Minibinder design against a Desulfovibrio universal stress protein

Target sequence: MTFDDILVPVDGSEASLAAARHARALAEAFGGRVTLVHVVPNAAYLVGDAIIVPPLLLNELDENGKVVMEKARAVFQGFSGELAEETLHGDPGAAVSALAKERGCTLVIMGRRGLGGLAGLLLGSVSNYVLHNTACPTLIVKETGFAGV

Starting binder: EPRRRFYGSADSNYGGRYDPSLGEEPDYIILFSLDELRELLELLRRNPNSEIVIRLRRAVERILAAQ

Co-folded model of the target and the binder:
Amino acid sequence: MTFDDILVPVDGSEASLAAARHARALAEAFGGRVTLVHVVPNAAYLVGDAIIVPPLLLNELDENGKVVMEKARAVFQGFSGELAEETLHGDPGAAVSALAKERGCTLVIMGRRGLGGLAGLLLGSVSNYVLHNTACPTLIVKETGFAGV
Amino acid sequence: EPRRRFYGSADSNYGGRYDPSLGEEPDYIILFSLDELRELLELLRRNPNSEIVIRLRRAVERILAAQ
């Protein structure tokens, strides 16, 4: 097995940026490609109360995805290796797990919790799903103060 | 099919220990096979010129030493 293709799910959280910094460091050390992945959730609402998603909200979700990717890309300023970006739509855990498997399962590096994660939980819902549903090697990183890296 | 397991390591400083009696979270959670961990360690040792690489190497070393 090699670590020459690293998949990094990003959502704009500090934990996801810490994951991106780890991927950069590994790619610089080993050689290899980093792929930043952002999953735009489908804004489908149903049940007894029909909820219509306004077009402005759909546009805001797409624009937020661009900002998330911009923040993650900034981690790689001056990076001389191969950097790719993927924007997916759907459920974040499922989309990440499927992409990792499709790529032949090199390595997934992700944050412990995302923007919506509860502080009392060890893992956020996306990282928990990936750990229990991916067949691929996975590294979960803690959000820490890497300012003195 | 490689058998992957969950591994955790607390590394609040280089050389620190995870102490579950204090309820501290591990710095890394790793879902790897043992062979994958050994390969990762080999690669981390080749080019230890980054603080992130050095920190991860130490965490993997502690995990493997406990096996």
């Amino acid at each position: 097995m090699t670590f020459d293709d690293i998949l990094v799910p990003v959502d704009g959280s500090e934990a996801s940026l810490a994951a991106a910094r780890h991927a950069r460091a590994l790619a610089e050390a080993f050689g290899g490609r980093v792929t930043l992945v952002h999953v735009v959730p489908n804004a489908a609402y149903l049940v007894g109360d029909a909820i219509i998603v306004p077009p402005l909200l759909l546009n805001e979700l797409d624009e937020n995805g661009k900002v998330v990717m911009e923040k993650a890309r900034a981690v790689f300023q001056g990076f001389s290796g191969e950097l790719a970006e993927e924007t997916l739509h759907g459920d974040p855990g499922a989309a990440v797990s499927a992409l990792a498997k499709e790529r032949g399962c090199t390595l997934v590096i992700m944050g412990r919790r995302g923007l919506g994660g509860l502080a009392g939980l060890l893992l956020g819902s996306v990282s928990n799903y990936v750990l229990h549903n991916t067949a691929c090697p996975t590294l979960i990183v803690k959000e820490t103060g890497f300012a003195g890296v | 099919e490689p058998r992957r397991r969950f591994y955790g390591s607390a590394d609040s400083n280089y050389g620190g220990r995870y102490d579950p009696s204090l309820g501290e979270e591990p710095d890394y959670i790793i879902l790897f096979s043992l062979d994958e961990l050994r390969e990762l360690l080999e690669l981390l040792r080749r080019n230890p010129n980054s603080e992130i690489v050095i920190r991860l190497r130490r965490a993997v070393e502690r995990i493997l030493a406990a096996q």

All structures and outcomes here are computed predictions, and none has been measured.

1. Is complex formation predicted to be favoured or disfavoured by the binder swaps Tyr28→Gln + Arg55→Val? Result: Strongly disfavoured, so the starting design remains the incumbent. Tyr28, on the binder's second strand, hydrogen-bonds to target His22 and lies against Leu139 and Val141, while Arg55, in the second helix, meets target Phe146. The candidate cannot be placed reliably on the target. Losing the ring may be the cause, but the swaps are not tested separately.

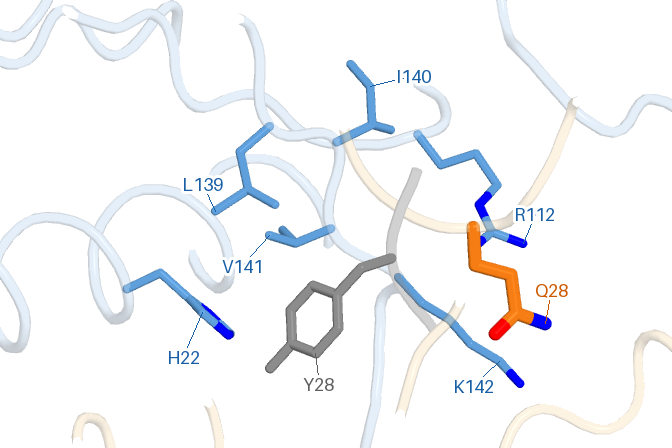
Tyr28→Gln laid onto the earlier design's pose near target His22, Leu139 and Val141, with the old side chain gray, the new one orange and target residues blue. Throughout, dashed lines are the polar contacts of just the one model drawn; the text goes by what most predictions agree on, which may be fewer bonds.

2. What is the expected affinity change for Phe32→Met + Leu43→Arg? Result: An increase, and this candidate becomes the incumbent. On the second strand, Met32 retains target Phe3 and Pro137 but gives up Leu107 and Thr138. In the first helix, Arg43 trades Leu's contact with target Phe3 for hydrogen bonds to the backbone of Thr2 and Phe30. These bonds may help, though either swap could be responsible.

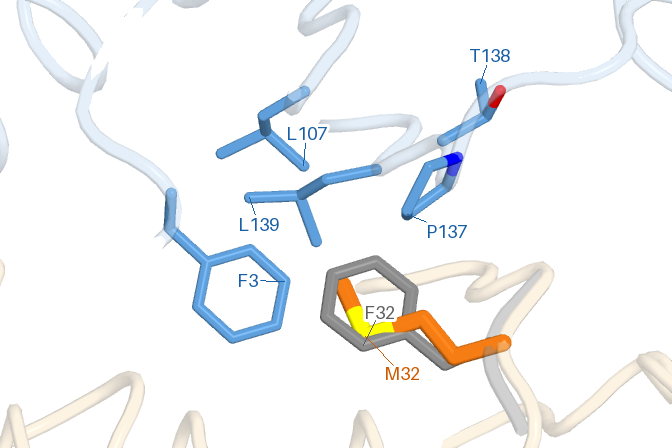
Phe32→Met beside target Phe3, Leu107, Pro137 and Thr138.

3. Is Asn47→Ser + Leu56→Trp predicted to outperform the incumbent? Result: No, it is on par and is not kept. Ser47 preserves the loop's hydrogen bond to the target Ala29 backbone. Trp56, in the second helix, adds a hydrogen bond to target His22, but binder Tyr28 loses its hold on His22 and Leu139. One ring seems simply to take over from another.

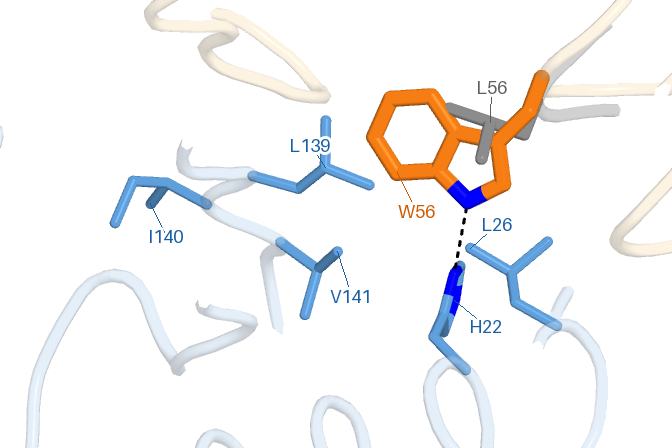
Leu56→Trp beside target His22, Leu26, Leu139 and Val141.

4. Report the expected binding outcome of Asp27→Asn + Val53→Ala. Result: Likely comparable to the incumbent, which stays. Neutral Asn27 loses the salt bridge to target Lys142 but keeps their backbone hydrogen bond, and the shorter Ala53 drops away from target Ala25. Neither lost contact appears essential.

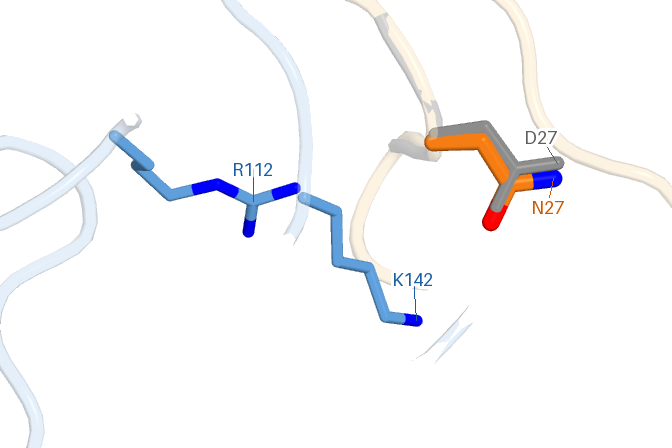
Asp27→Asn beside target Arg112 and Lys142.

5. What is the predicted binding outcome of Arg5→Ile + Leu40→Asn? Result: An improvement, giving a new incumbent. Arg5, on the first strand, has no lasting target contact, whereas Ile5 rests on target Leu131 and His132. Asn40, in the first helix, exchanges target Phe30 for a hydrogen bond to Thr2. Binder Arg3 also replaces Arg4 at target Ala135 and Pro137, suggesting that the first strand shifts. Both the new nonpolar contact and the new bond could contribute.

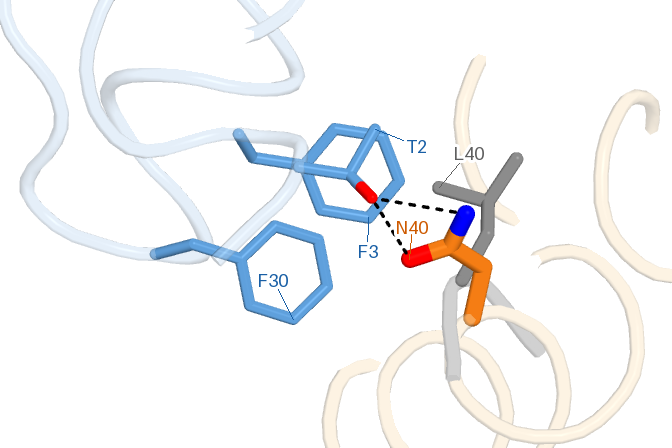
Leu40→Asn beside target Thr2, Phe3 and Phe30.

6. Is Ile30→Leu + Asn40→Thr predicted to hold the target more tightly? Result: Seemingly not; its grip is similar, and the incumbent stands. Leu30 covers target Leu139 as Ile does, and the Thr40 hydroxyl maintains the hydrogen bond to target Thr2. Both swaps conserve the local chemistry.

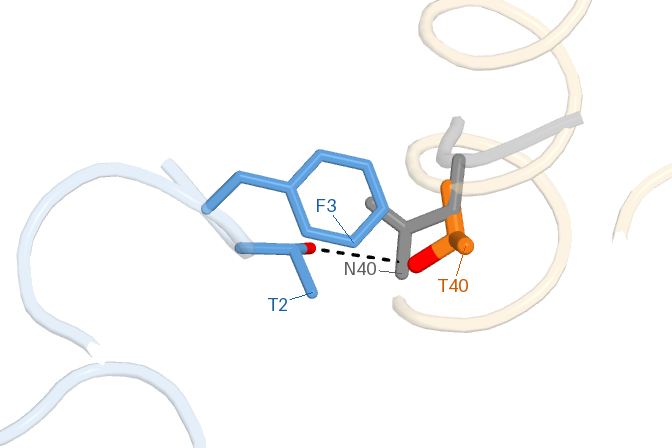
Asn40→Thr beside target Thr2 and Phe3.

7. Does the model favour or disfavour complex formation with Glu25→Lys + Val53→Ile? Result: Neither, so the swaps are dropped. Reversing the charge at loop position 25 removes salt bridges to target Arg112 and Arg113, but Lys bonds to the target Ala119 backbone. Ile53 firms up a marginal contact with target Ala25. The salt bridges may be worth little, or the gains may offset them.

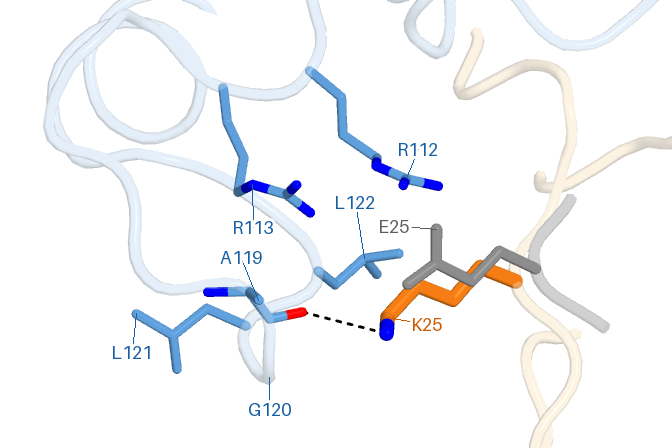
Glu25→Lys beside target Arg112, Arg113 and Ala119.

8. What affinity change is expected from Arg43→Gly + Glu51→Asp? Result: None to speak of, and the incumbent stays. Arg43 now leans on target Met1 and Phe30, while Gly only grazes Phe30. Neither acid at position 51 engages the target steadily. The Arg side chain therefore looks dispensable in this design.

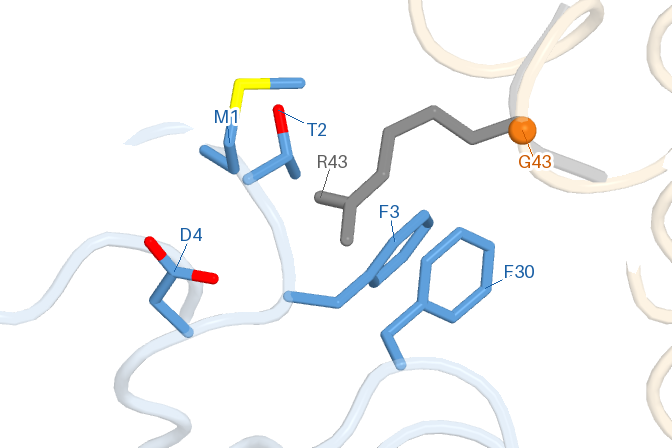
Arg43→Gly beside target Met1 and Phe30.

9. Is it correct that Ile5→Arg + Arg43→Leu outperforms the incumbent in predicted binding? Result: No, it underperforms and is discarded. Arg5 forfeits target Leu131 and His132, binder Arg4 replaces Arg3 at target Ala135, and binder Tyr7 leaves target Leu122. Leu43 keeps target Met1 and Phe30 and adds Phe3. Since position 43 tolerates even Gly, losing Ile5 is the likelier cause, though unproven.

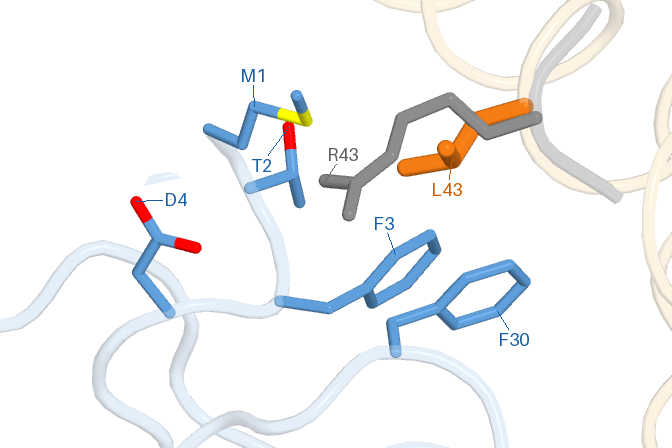
Arg43→Leu beside target Met1, Phe3 and Phe30.

10. Report how Arg3→Leu + Arg43→Trp is expected to bind relative to the incumbent. Result: Likely comparably, so it is not adopted. Leu3, near the binder's N-terminus, touches target Ala135 but cannot supply Arg's hydrogen bond to that backbone. Trp43 meets the same target Met1 and Phe30 as Arg, so its ring brings no evident advantage.

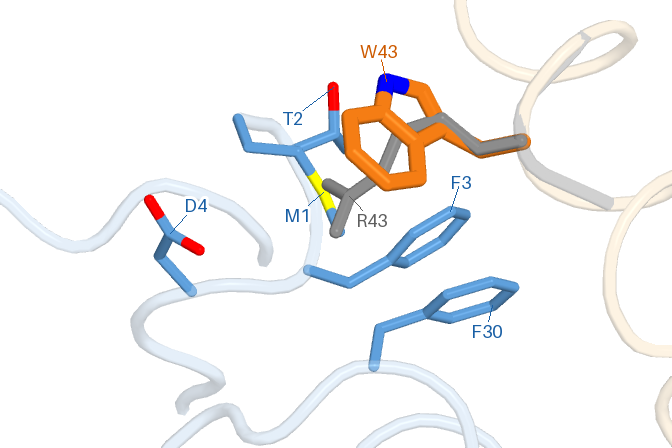
Arg43→Trp beside target Met1 and Phe30.

11. What is the modelled binding outcome of Glu25→Asn + Arg43→Lys? Result: No meaningful shift, and the incumbent remains. Asn25 replaces the salt bridges with a hydrogen bond to target Arg112, again suggesting that the negative charge is optional. The long Lys43 side chain reproduces Arg's contacts with target Met1 and Phe30.

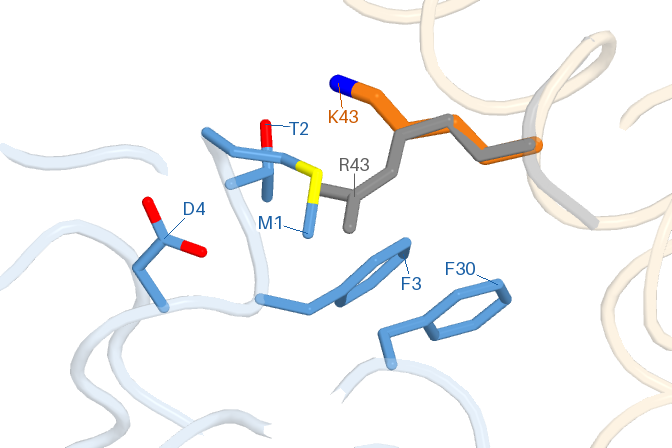
Arg43→Lys beside target Met1 and Phe30.

12. Does Asn47→Val + Ile52→Thr grip the target more tightly in the model? Result: Seemingly not; the grip is similar, and neither swap is kept. Val47 adds target Ala29 to the loop's contact with Phe30. In the second helix, Thr52 retains target His22 and Ala25 and exchanges Arg21 for Leu26. A smaller branched side chain apparently fits this helix face about equally well.

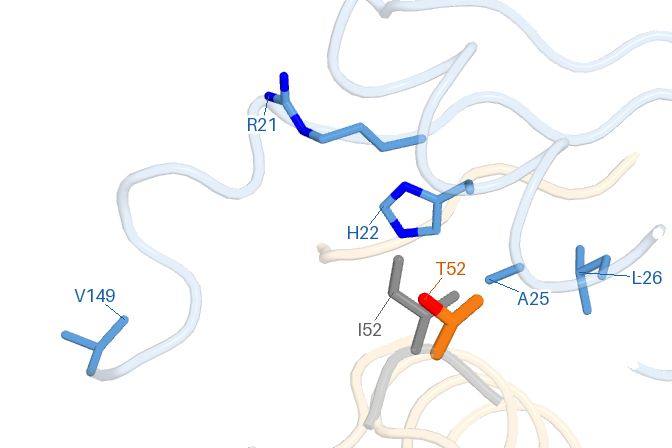
Ile52→Thr beside target Arg21, His22, Ala25 and Leu26.

13. Is complex formation computed to be favoured or disfavoured by Tyr7→Phe + Leu44→Val? Result: Neither, and the incumbent carries on. Phe7 still lies on target Leu122, so the Tyr hydroxyl seems unnecessary. Val44 is shorter than Leu but still reaches target Phe3 and Phe30.

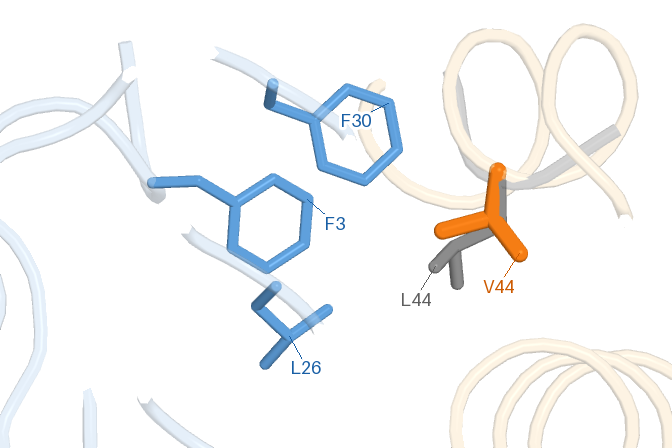
Leu44→Val beside target Phe3 and Phe30.

14. What is the expected affinity change for Leu31→Tyr + Glu36→Phe? Result: A decrease, so the candidate is set aside. Tyr31 keeps the second strand's backbone hydrogen bond to target Thr138 and still touches Leu131, but no longer nestles against Thr138. Phe36 sits on target Pro137, which Glu only brushes, while binder Leu44 loses target Phe3. Either ring could be too bulky for its site.

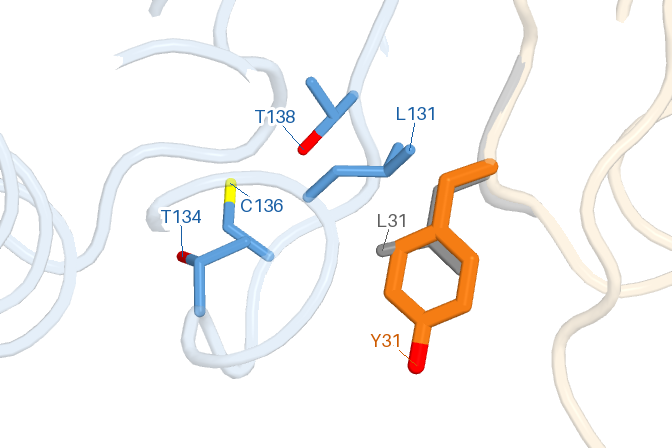
Leu31→Tyr beside target Leu131 and Thr138.

15. Is Ile29→Met + Leu56→Phe predicted to outperform the incumbent? Result: No, it is on par and is not retained. Met29 loses target Arg112 but preserves Leu122, Leu123 and the backbone pairing with Ile140. Phe56 stays on target Leu139 and trades Leu26 for Phe3. Both sites seem to accept more than one nonpolar shape.

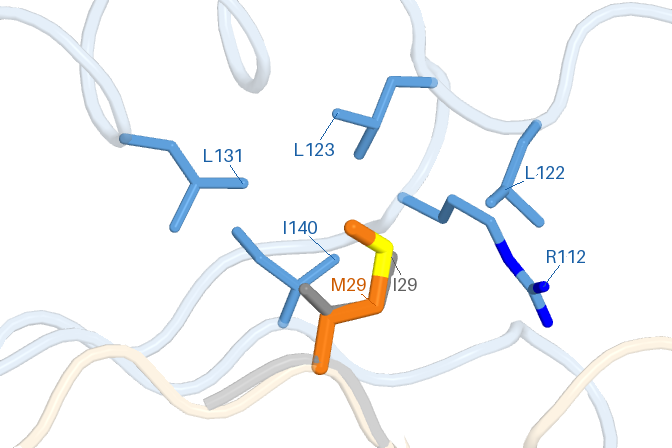
Ile29→Met beside target Arg112, Leu122, Leu123 and Ile140.

16. Report the expected binding outcome of Gly23→Glu + Asn40→Phe. Result: Likely comparable, leaving the incumbent in place. Loop position 23 has no steady target contact either way. Phe40 sacrifices the hydrogen bond to target Thr2 but spreads across Phe3, Leu26 and Phe30, so nonpolar contact may compensate for the bond.

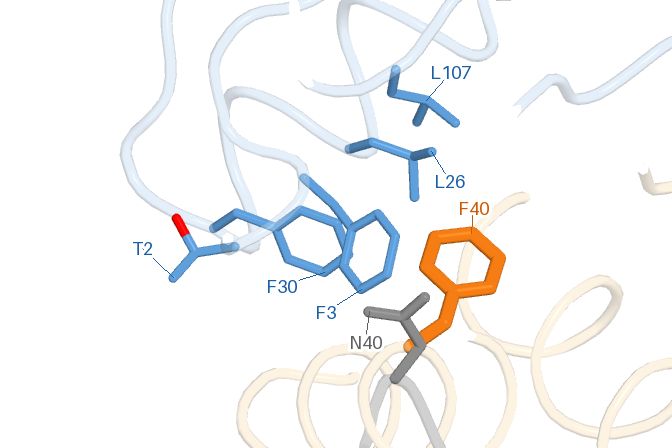
Asn40→Phe beside target Thr2, Phe3, Leu26 and Phe30.

17. What is the computed binding outcome of Arg3→Met + Leu56→Phe? Result: No meaningful shift, so the incumbent holds. Met3 lies along target Ala135, Cys136 and Pro137 without Arg's hydrogen bond, which again looks replaceable. Phe56 repeats its move from target Leu26 to Phe3.

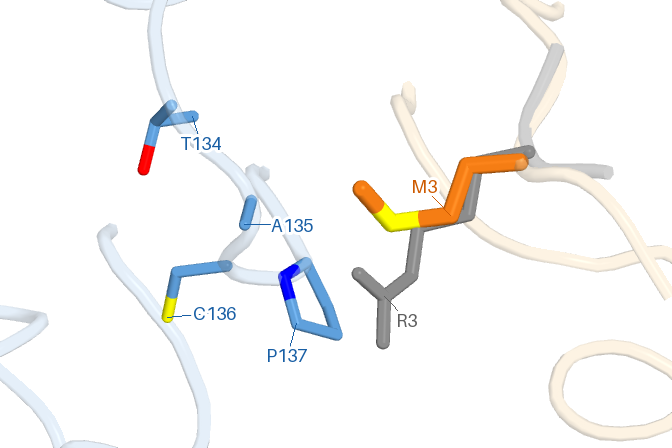
Arg3→Met beside target Ala135, Cys136 and Pro137.

18. Is Pro26→Glu + Ile52→Trp expected to hold the target more tightly? Result: Seemingly not; its grip loosens, and it is rejected. Glu26 keeps the backbone hydrogen bond to target Arg112 but loses Pro's contact with Leu122, as do binder Tyr7 and Tyr18. Trp52 retains Ile's contacts and adds target Phe146. Removing the rigid Pro may unsettle the cluster around Leu122, although crowding by Trp cannot be excluded.

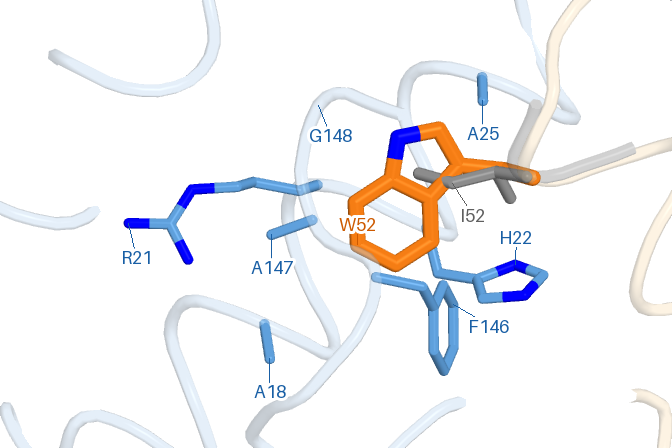
Ile52→Trp beside target Arg21, His22, Ala25 and Phe146.

19. Is complex formation predicted to be favoured or disfavoured by Glu25→Tyr + Val53→Phe? Result: Neither, and the incumbent stays. Tyr25 gives up the salt bridges and rests on target Arg112 and Leu122. Phe53 reaches target Ala25, Leu26, Ala29 and Phe30, but binder Leu44 loses target Phe3 and Phe30, and binder Pro26 loses its bond to target Arg112. Gains and losses plausibly cancel.

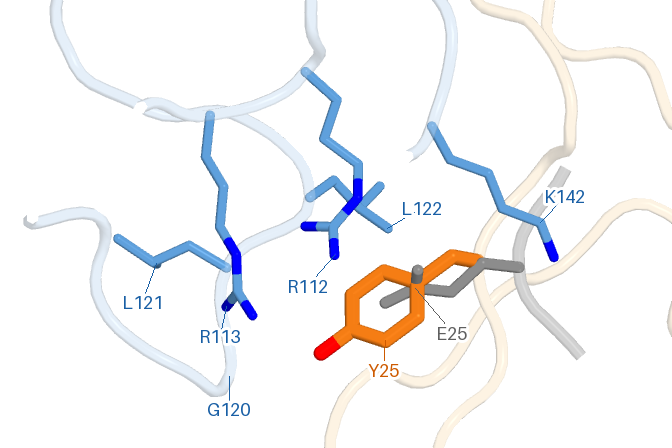
Glu25→Tyr beside target Arg112, Arg113 and Leu122.

The best design is candidate 5, which carries Arg5→Ile + Phe32→Met + Leu40→Asn + Leu43→Arg and is predicted to bind far better than the start.

Final binder: EPRRIFYGSADSNYGGRYDPSLGEEPDYIILMSLDELRENLERLRRNPNSEIVIRLRRAVERILAAQ

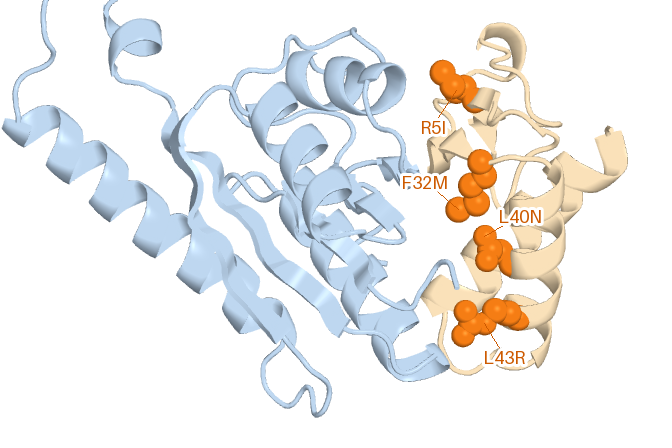
The final complex, with the target pale blue, the binder pale orange and side chains that differ from the start as orange spheres.

The predictions favour a binder strand that pairs with the target's backbone, joining binder positions 27, 29 and 31 to target Lys142, Ile140 and Thr138. Its side chains should cover the nonpolar surface alongside: Tyr28 on target Leu139 and Val141, Ile or Met at 29, Ile or Leu at 30, Leu31 on target Leu131 and Met32 on target Pro137. Nearby, they favour Ile5 against target Leu131 and His132, and Pro26 with an aromatic residue at 7 around target Leu122.

The binder's helices cover target Phe3 and the helix running from Arg21 to Phe30, with Leu or Val at 44, Ile or Thr at 52 and a sizeable hydrophobic residue at 56. Position 40 accepts a small hydrogen-bonding side chain or Phe. Positions 3, 25, 43 and 53 tolerate varied chemistry, and the salt bridges from 25 and 27 appear optional.

The pairs to avoid are Tyr28→Gln + Arg55→Val above all, then Ile5→Arg + Arg43→Leu, Leu31→Tyr + Glu36→Phe and Pro26→Glu + Ile52→Trp. No swap is tested alone, but each of these pairs alters a nonpolar contact on or beside the binder's strands, which suggests preserving that fit before adding bulk elsewhere.